The target is an endonuclease domain-containing protein from Streptomyces.

Target sequence: MAAWWKKNHQPDTDEMTAASGLYRRLYRSLDSVPEQLVMRTYCARYAEDGGFDLPALIPQVYLHYNPYTRRSGKQSGALPRQRMDFLLLAPDRSRIVIEVDGVQHYGRPNPPNDTGRITHTAVPRLYAEMVAEDRRLRLAGYEIYRFGGWELTQPHAKQLVQDFFTELLARHQKPAL

Starting minibinder: MSFSLFLKAFFNVLIQAAETKGVSAEEYEEIVDELLDDFDEDDEDFPSYKPFLKKIAKQIYEHFNPQ

All structures and binding outcomes here are computed predictions, with no measurements behind them.

## Design 1: K8R and F64Q

Binder K8, in helix 1, hydrogen-bonds to target Q60, while binder F64, in helix 3, rests against target L89 and R95. There is reason to expect that K8R with F64Q makes binding neither stronger nor weaker. R8 keeps the Q60 bond, as another long, positive side chain might, and Q64 only grazes target R93 and R95. The starting sequence remains the template, meaning the best design so far, on which the next is built.

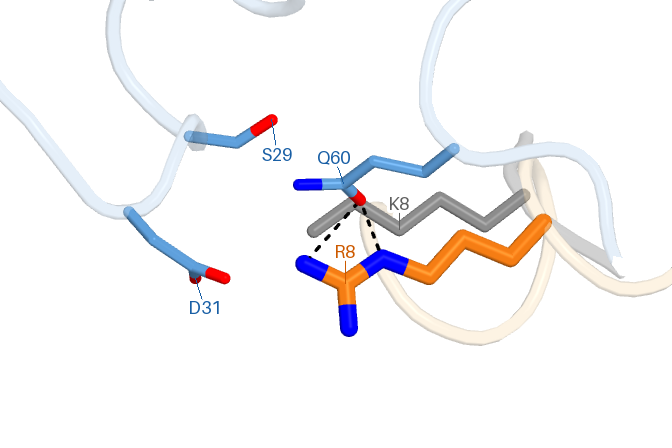
K8R near target S29, D31 and Q60, with the old side chain in gray, the new one in orange and target residues in blue. Throughout, dashed lines are the polar contacts of just the one model drawn; some don't hold up in repeat predictions, and the text doesn't count them.

## Design 2: L7V

Binder L7, in helix 1, sits against L22 and L26 on a target helix. Predicted affinity for the L7V variant goes up. Valine reaches both leucines, and binder K8 and H63 gain hydrogen bonds to target S29 and the S94 backbone, although binder Q59 loses its bond to the target A56 backbone. A shorter hydrophobic side chain may let helix 1 settle more comfortably. L7V joins the template.

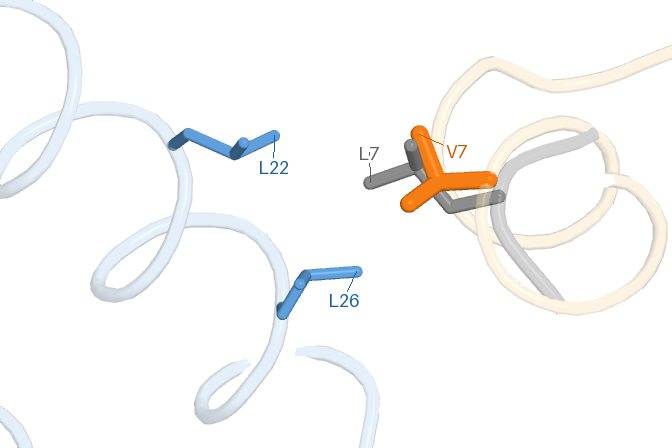
L7V beside target L22 and L26.

## Design 3: D45E

Binder D45, in helix 3, only brushes target R25. The D45E mutation is predicted to leave affinity intact. The longer glutamate forms a salt bridge with R25, while binder V7 loses contact with target L22. Binder D43 already pairs with that arginine, so another acid may add little. The template keeps D45.

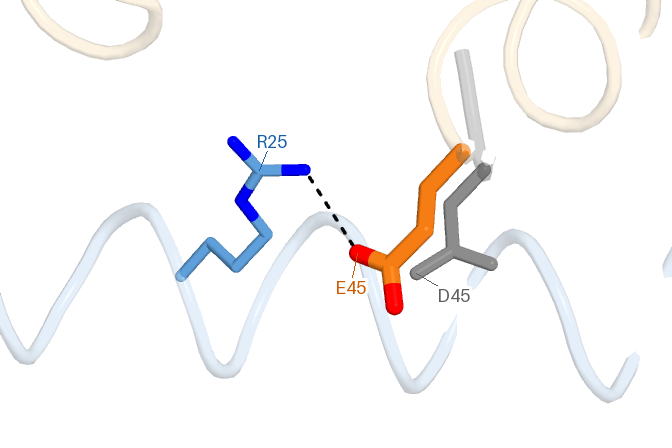
D45E beside target R25.

## Design 4: K55S and Q59M

Both positions lie in binder helix 3. K55 leans on target F52 and hydrogen-bonds to its backbone, and Q59 skims target L54, P55 and A56. K55S with Q59M is likely a setback for binding. S55 merely brushes target N8 and M59 brushes A56, while contacts with target L22, Q60 and W4 disappear elsewhere. Serine is probably too short to replace lysine against F52, but either mutation could be responsible, and neither is kept.

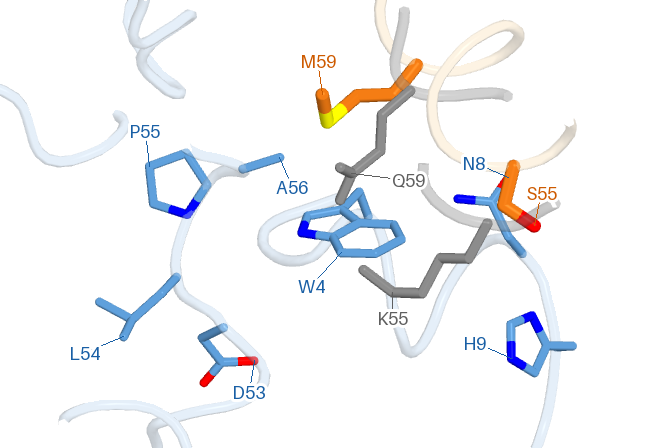
K55S and Q59M among target W4, N8, H9 and D53 through A56.

## Design 5: Q59R

Here binder Q59, with its light touch on the target's L54–A56 loop, changes alone. There is reason to expect that Q59R weakens binding. Arginine makes only glancing contact with target F52, D53 and L54, and binder helix 2 loses contacts with target W4 and W5. Like methionine, it may fit this loop less well than a neutral amide and shift the binder's seating. Q59 stays.

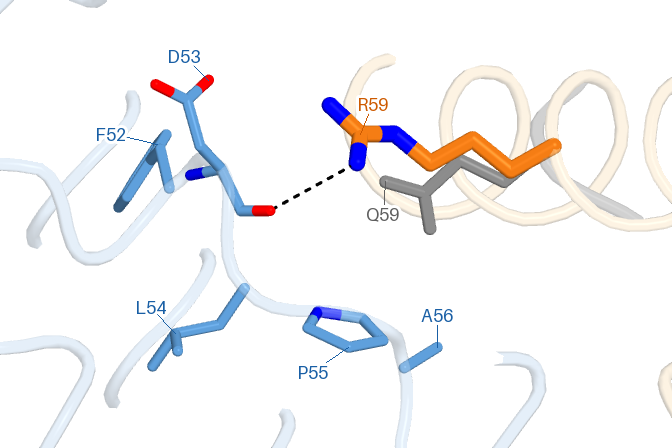
Q59R beside target F52 through A56.

## Design 6: F3I

Binder F3, at the start of helix 1, lies against target L22 and R25. Predicted affinity for the F3I variant rises. Isoleucine keeps only the R25 contact, and some packing against target L22 and G21 is lost elsewhere. However, binder D45 now forms a salt bridge with R25, and Q59 regains its bond to the target A56 backbone. Removing the ring may ease crowding around R25. The template now carries F3I and L7V.

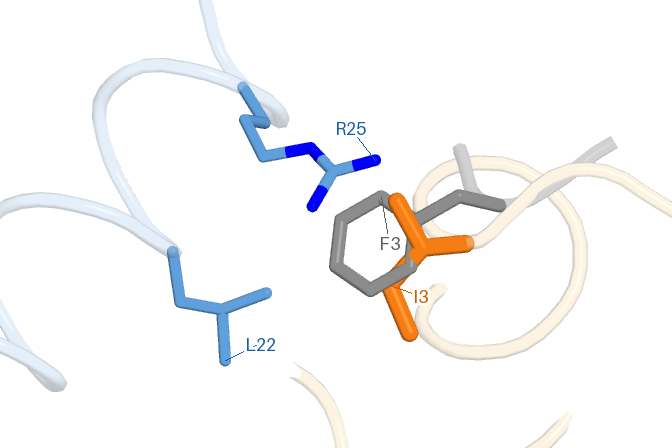
F3I beside target L22 and R25.

## Design 7: Y49F

Binder Y49, in helix 3, covers target A18, L22 and R25 and hydrogen-bonds to R25. The Y49F mutation is expected to spare affinity. Phenylalanine gives up the hydrogen bond but keeps the packing and adds target G21, which suggests that the ring matters more than the hydroxyl. The template keeps Y49.

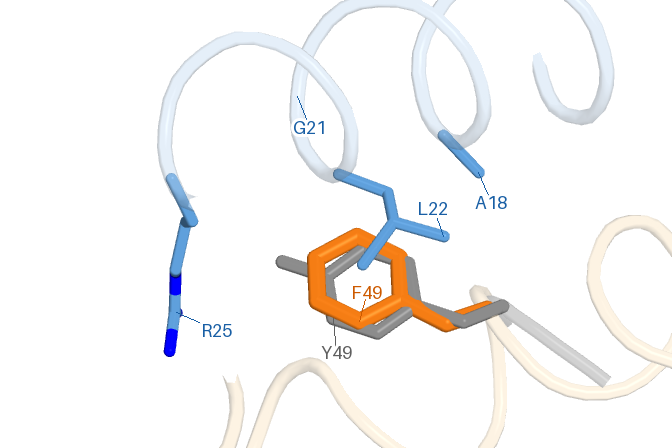
Y49F against target A18, G21, L22 and R25.

## Design 8: Q16D

Binder Q16, in helix 1, makes marginal contact with target H64. Q16D is likely a wash for binding. Aspartate is just as loosely engaged, so the added charge apparently finds no useful partner. Elsewhere, binder E29 gains contact with target M1, and binder K55 loses its bond to the target F52 backbone. The mutation is dropped.

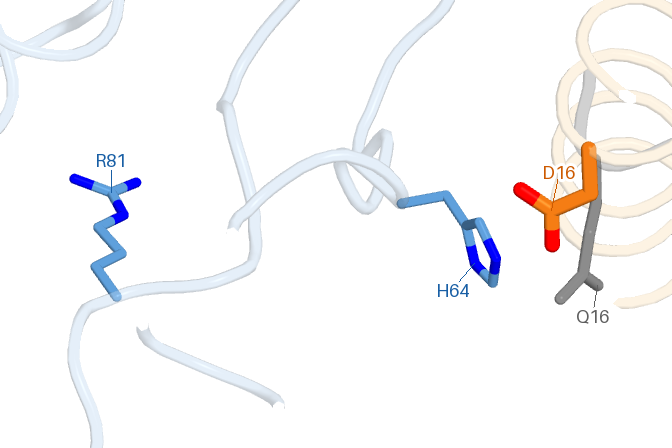
Q16D near target H64 and R81.

## Design 9: F64M

In the current template, binder F64 lies against R95 on a target strand. There is reason to expect that F64M neither strengthens nor weakens binding. Methionine preserves the contact. Together with the glutamine in design 1, this suggests that an aromatic ring is optional here. The template is unchanged.

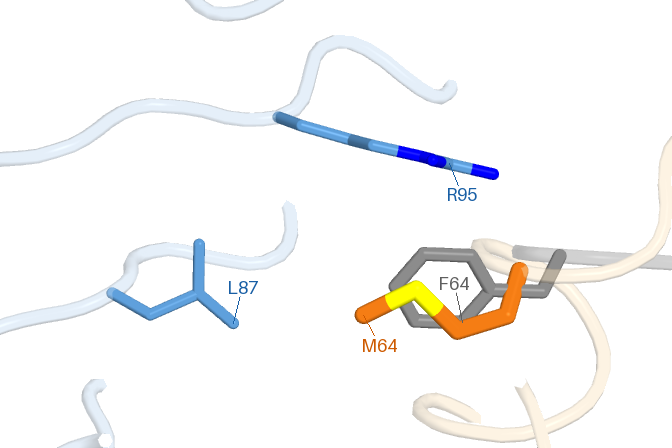
F64M near target L87 and R95.

## Design 10: S4W and F52H

Binder S4, in helix 1, skims target R25, L26 and S29. Binder F52, in helix 3, nestles among target A19, L22, Y23, Y46 and F52. Predicted affinity for the double variant goes down.

The new tryptophan reaches target L26, S29 and Q60. The histidine touches target A19 and hydrogen-bonds to Y23, but loses the rest of the pocket. The binder's K8 bond to target S29 and D45 salt bridge to R25 also go. A smaller, polar ring probably suits this greasy pocket poorly, though tryptophan's bulk could contribute too. Both mutations are discarded.

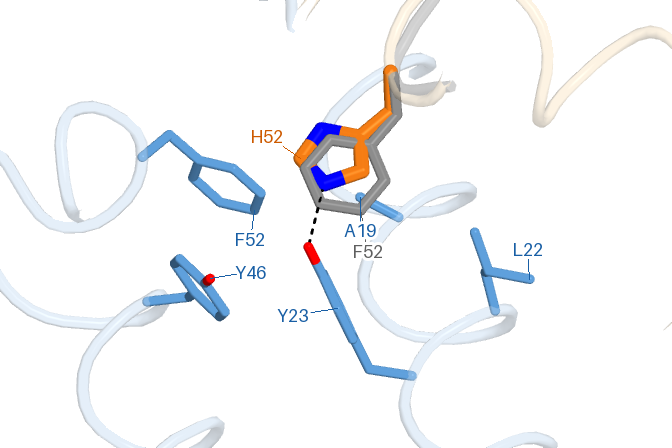
F52H among target A19, L22, Y23, Y46 and F52.

## Design 11: D33N

Binder D33, in helix 2, sits at the fringe of target W4. The D33N mutation is predicted to have little effect on affinity. Asparagine makes no lasting contact, and binder E29 and K55 lose their bonds to the backbone of target A2 and F52. Neither those bonds nor the charge at 33 appears essential. D33 stays.

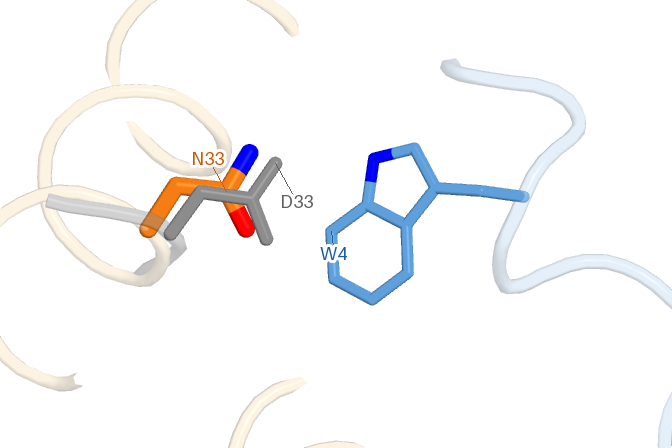
D33N near target W4.

## Design 12: N12L and E29K

Binder N12, in helix 1, hydrogen-bonds to the backbone of target Q60 and Y62. Binder E29, in helix 2, bonds to the target A2 backbone and touches W4. N12L with E29K is likely a step backward for binding. L12 rests on Y62 and K29 on target M1 and W5, with none of the original hydrogen bonds. Since design 11 tolerates losing the A2 bond, suspicion falls on leucine's inability to bond to the loop, but the charge reversal at 29 cannot be excluded. Neither is kept.

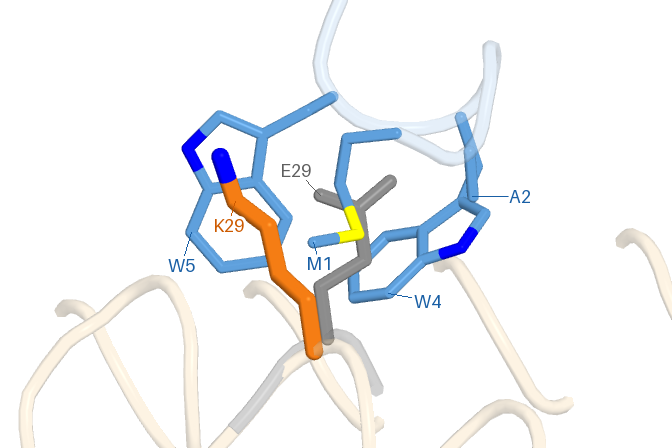
E29K beside target M1, A2, W4 and W5.

## Design 13: N12T and Y61I

This design changes binder N12, with its bonds to the target Q60 and Y62 backbone, and binder Y61, which lies against target W5 from helix 3. There is reason to expect that N12T with Y61I makes binding much weaker. Threonine touches Y62 without making those bonds, and I61 has no persistent target contact. New contacts elsewhere, including one from binder E19 to target Y142, fail to compensate. Both replacements are shorter and branched near the backbone, which may cost reach and helix stability, but their effects cannot be separated. The template stands.

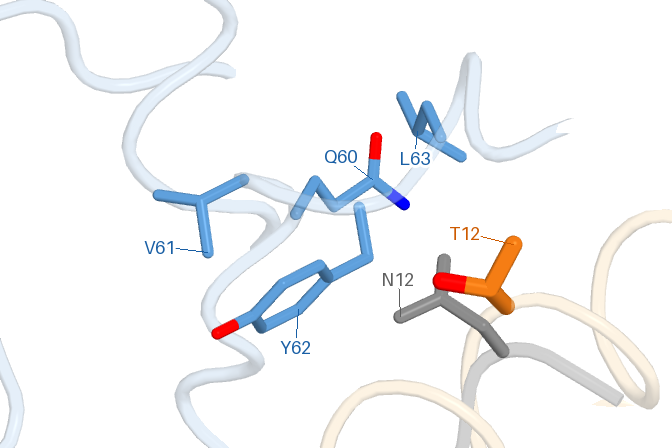
N12T beside target Q60, V61, Y62 and L63.

## Design 14: D33W

Binder D33, at the edge of target W4, now becomes a large aromatic. Predicted affinity for the D33W variant stays about the same. The tryptophan hardly engages W4, and binder E29 again loses its bond to target A2. With asparagine also tolerated, this position looks peripheral. The mutation is not kept.

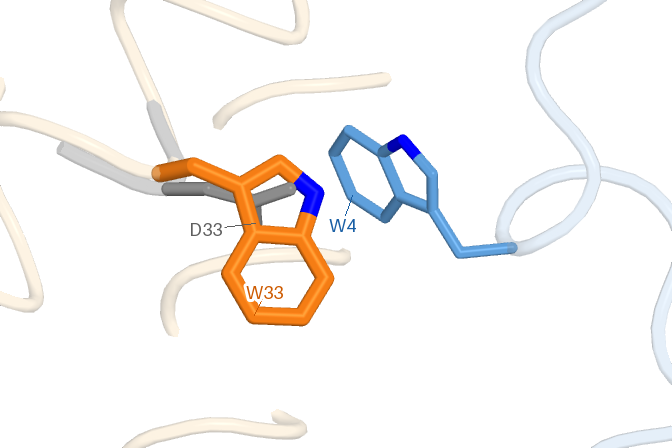
D33W near target W4.

## Design 15: E19Q and T20A

Binder E19, at the end of helix 1, grazes target Y142, and T20, in the following loop, has no regular target contact. The E19Q and T20A pair is predicted to boost affinity. Q19 only brushes target R95 and A20 stays clear, so the contacts do not explain the gain. Removing a negative charge or favoring the helix end might help, but neither mutation is tested alone. Both join F3I and L7V in the template.

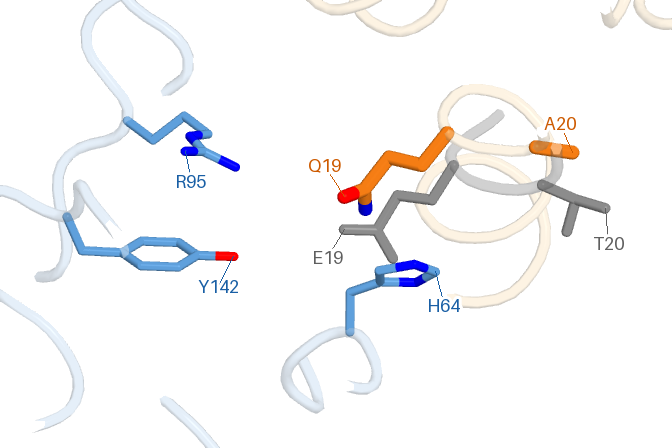
E19Q and T20A near target H64, R95 and Y142.

## Design 16: Y49F

In the updated template, binder Y49 touches target A18 and L22 and hydrogen-bonds to R25. Y49F is likely a wash for binding. As in design 7, phenylalanine lies across target A18, G21, L22 and R25, and that packing may offset the missing hydroxyl. Y49 is retained.

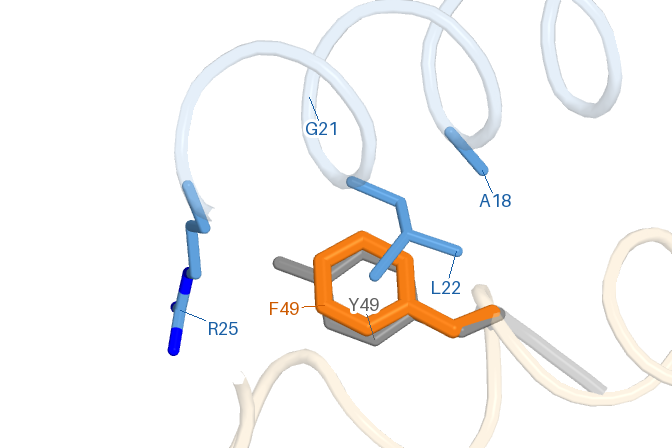
Y49F in the updated template, against target A18, G21, L22 and R25.

## Design 17: Q16S

Binder Q16 now hydrogen-bonds to the target Y62 backbone and rests against H64. There is reason to expect that Q16S leaves binding strength much as it is. The short serine holds neither contact, so they probably contribute little, in keeping with the tolerance for aspartate. The template keeps Q16.

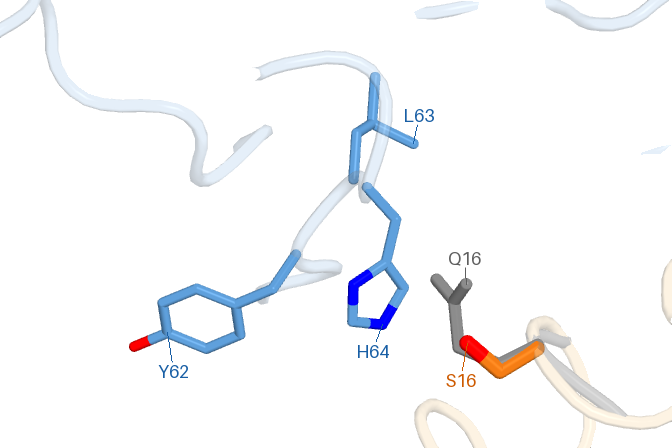
Q16S near target Y62, L63 and H64.

## Design 18: Y49W

Binder Y49, set against target A18 and L22 and bonded to R25, is swapped for a larger ring system. Predicted affinity for the Y49W variant falls. Tryptophan covers target A18, G21, L22 and R25 and hydrogen-bonds to the A18 backbone, but across the interface binder E29 loses its bond to target W4. Phenylalanine is tolerated without the R25 bond, so the likelier problem is bulk that nudges the binder out of position. Y49 stays.

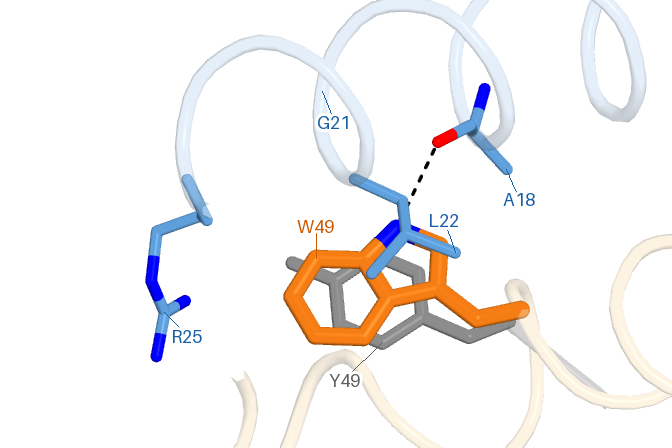
Y49W against target A18, G21, L22 and R25.

## What the target wants

The best design overall is design 15, carrying F3I, L7V, E19Q and T20A. It is predicted to bind far better than the start, with a confidently modelled interface.

Final sequence: MSISLFVKAFFNVLIQAAQAKGVSAEEYEEIVDELLDDFDEDDEDFPSYKPFLKKIAKQIYEHFNPQ

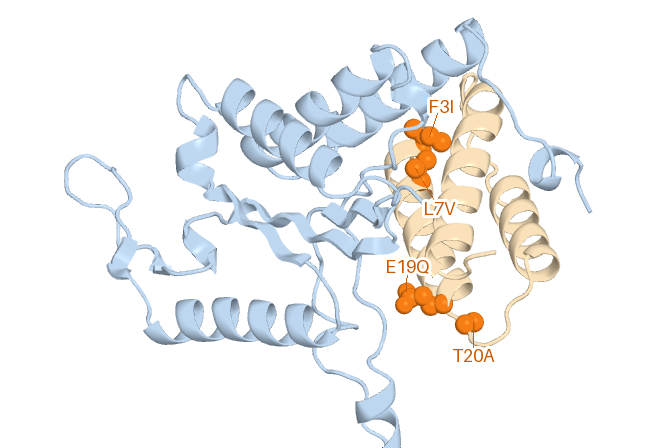
The final complex, with the target in pale blue, the binder in pale orange and side chains that differ from the start as orange spheres.

Along the target's A18–L26 helix, the predictions favor moderately sized hydrophobic side chains: isoleucine at binder position 3, valine at 7, and tyrosine or phenylalanine at 49, where tryptophan is best avoided. Binder D43 and D45 pair with target R25, and lengthening D45 brings no predicted gain.

The predictions also favor keeping binder F52 in its hydrophobic pocket, N12 bonded to the target's Q60–Y62 backbone, K55 against target F52, and E29 and Y61 at the target's W4/W5 patch, although each is changed only alongside another mutation. Binder position 59 does best as glutamine, with arginine disfavored. Binder F11, I15, I60 and H63 complete the contacts with target I58, V61, L89 and R93–R95, but remain untested.

Binder positions 16, 33 and 64 tolerate the replacements tried, and the Q19/A20 pair is favored for reasons that remain unclear. Overall, the predictions favor trimming bulk near target L22 and R25 while preserving the aromatic contacts and the bonds to the target's Q60–Y62 loop.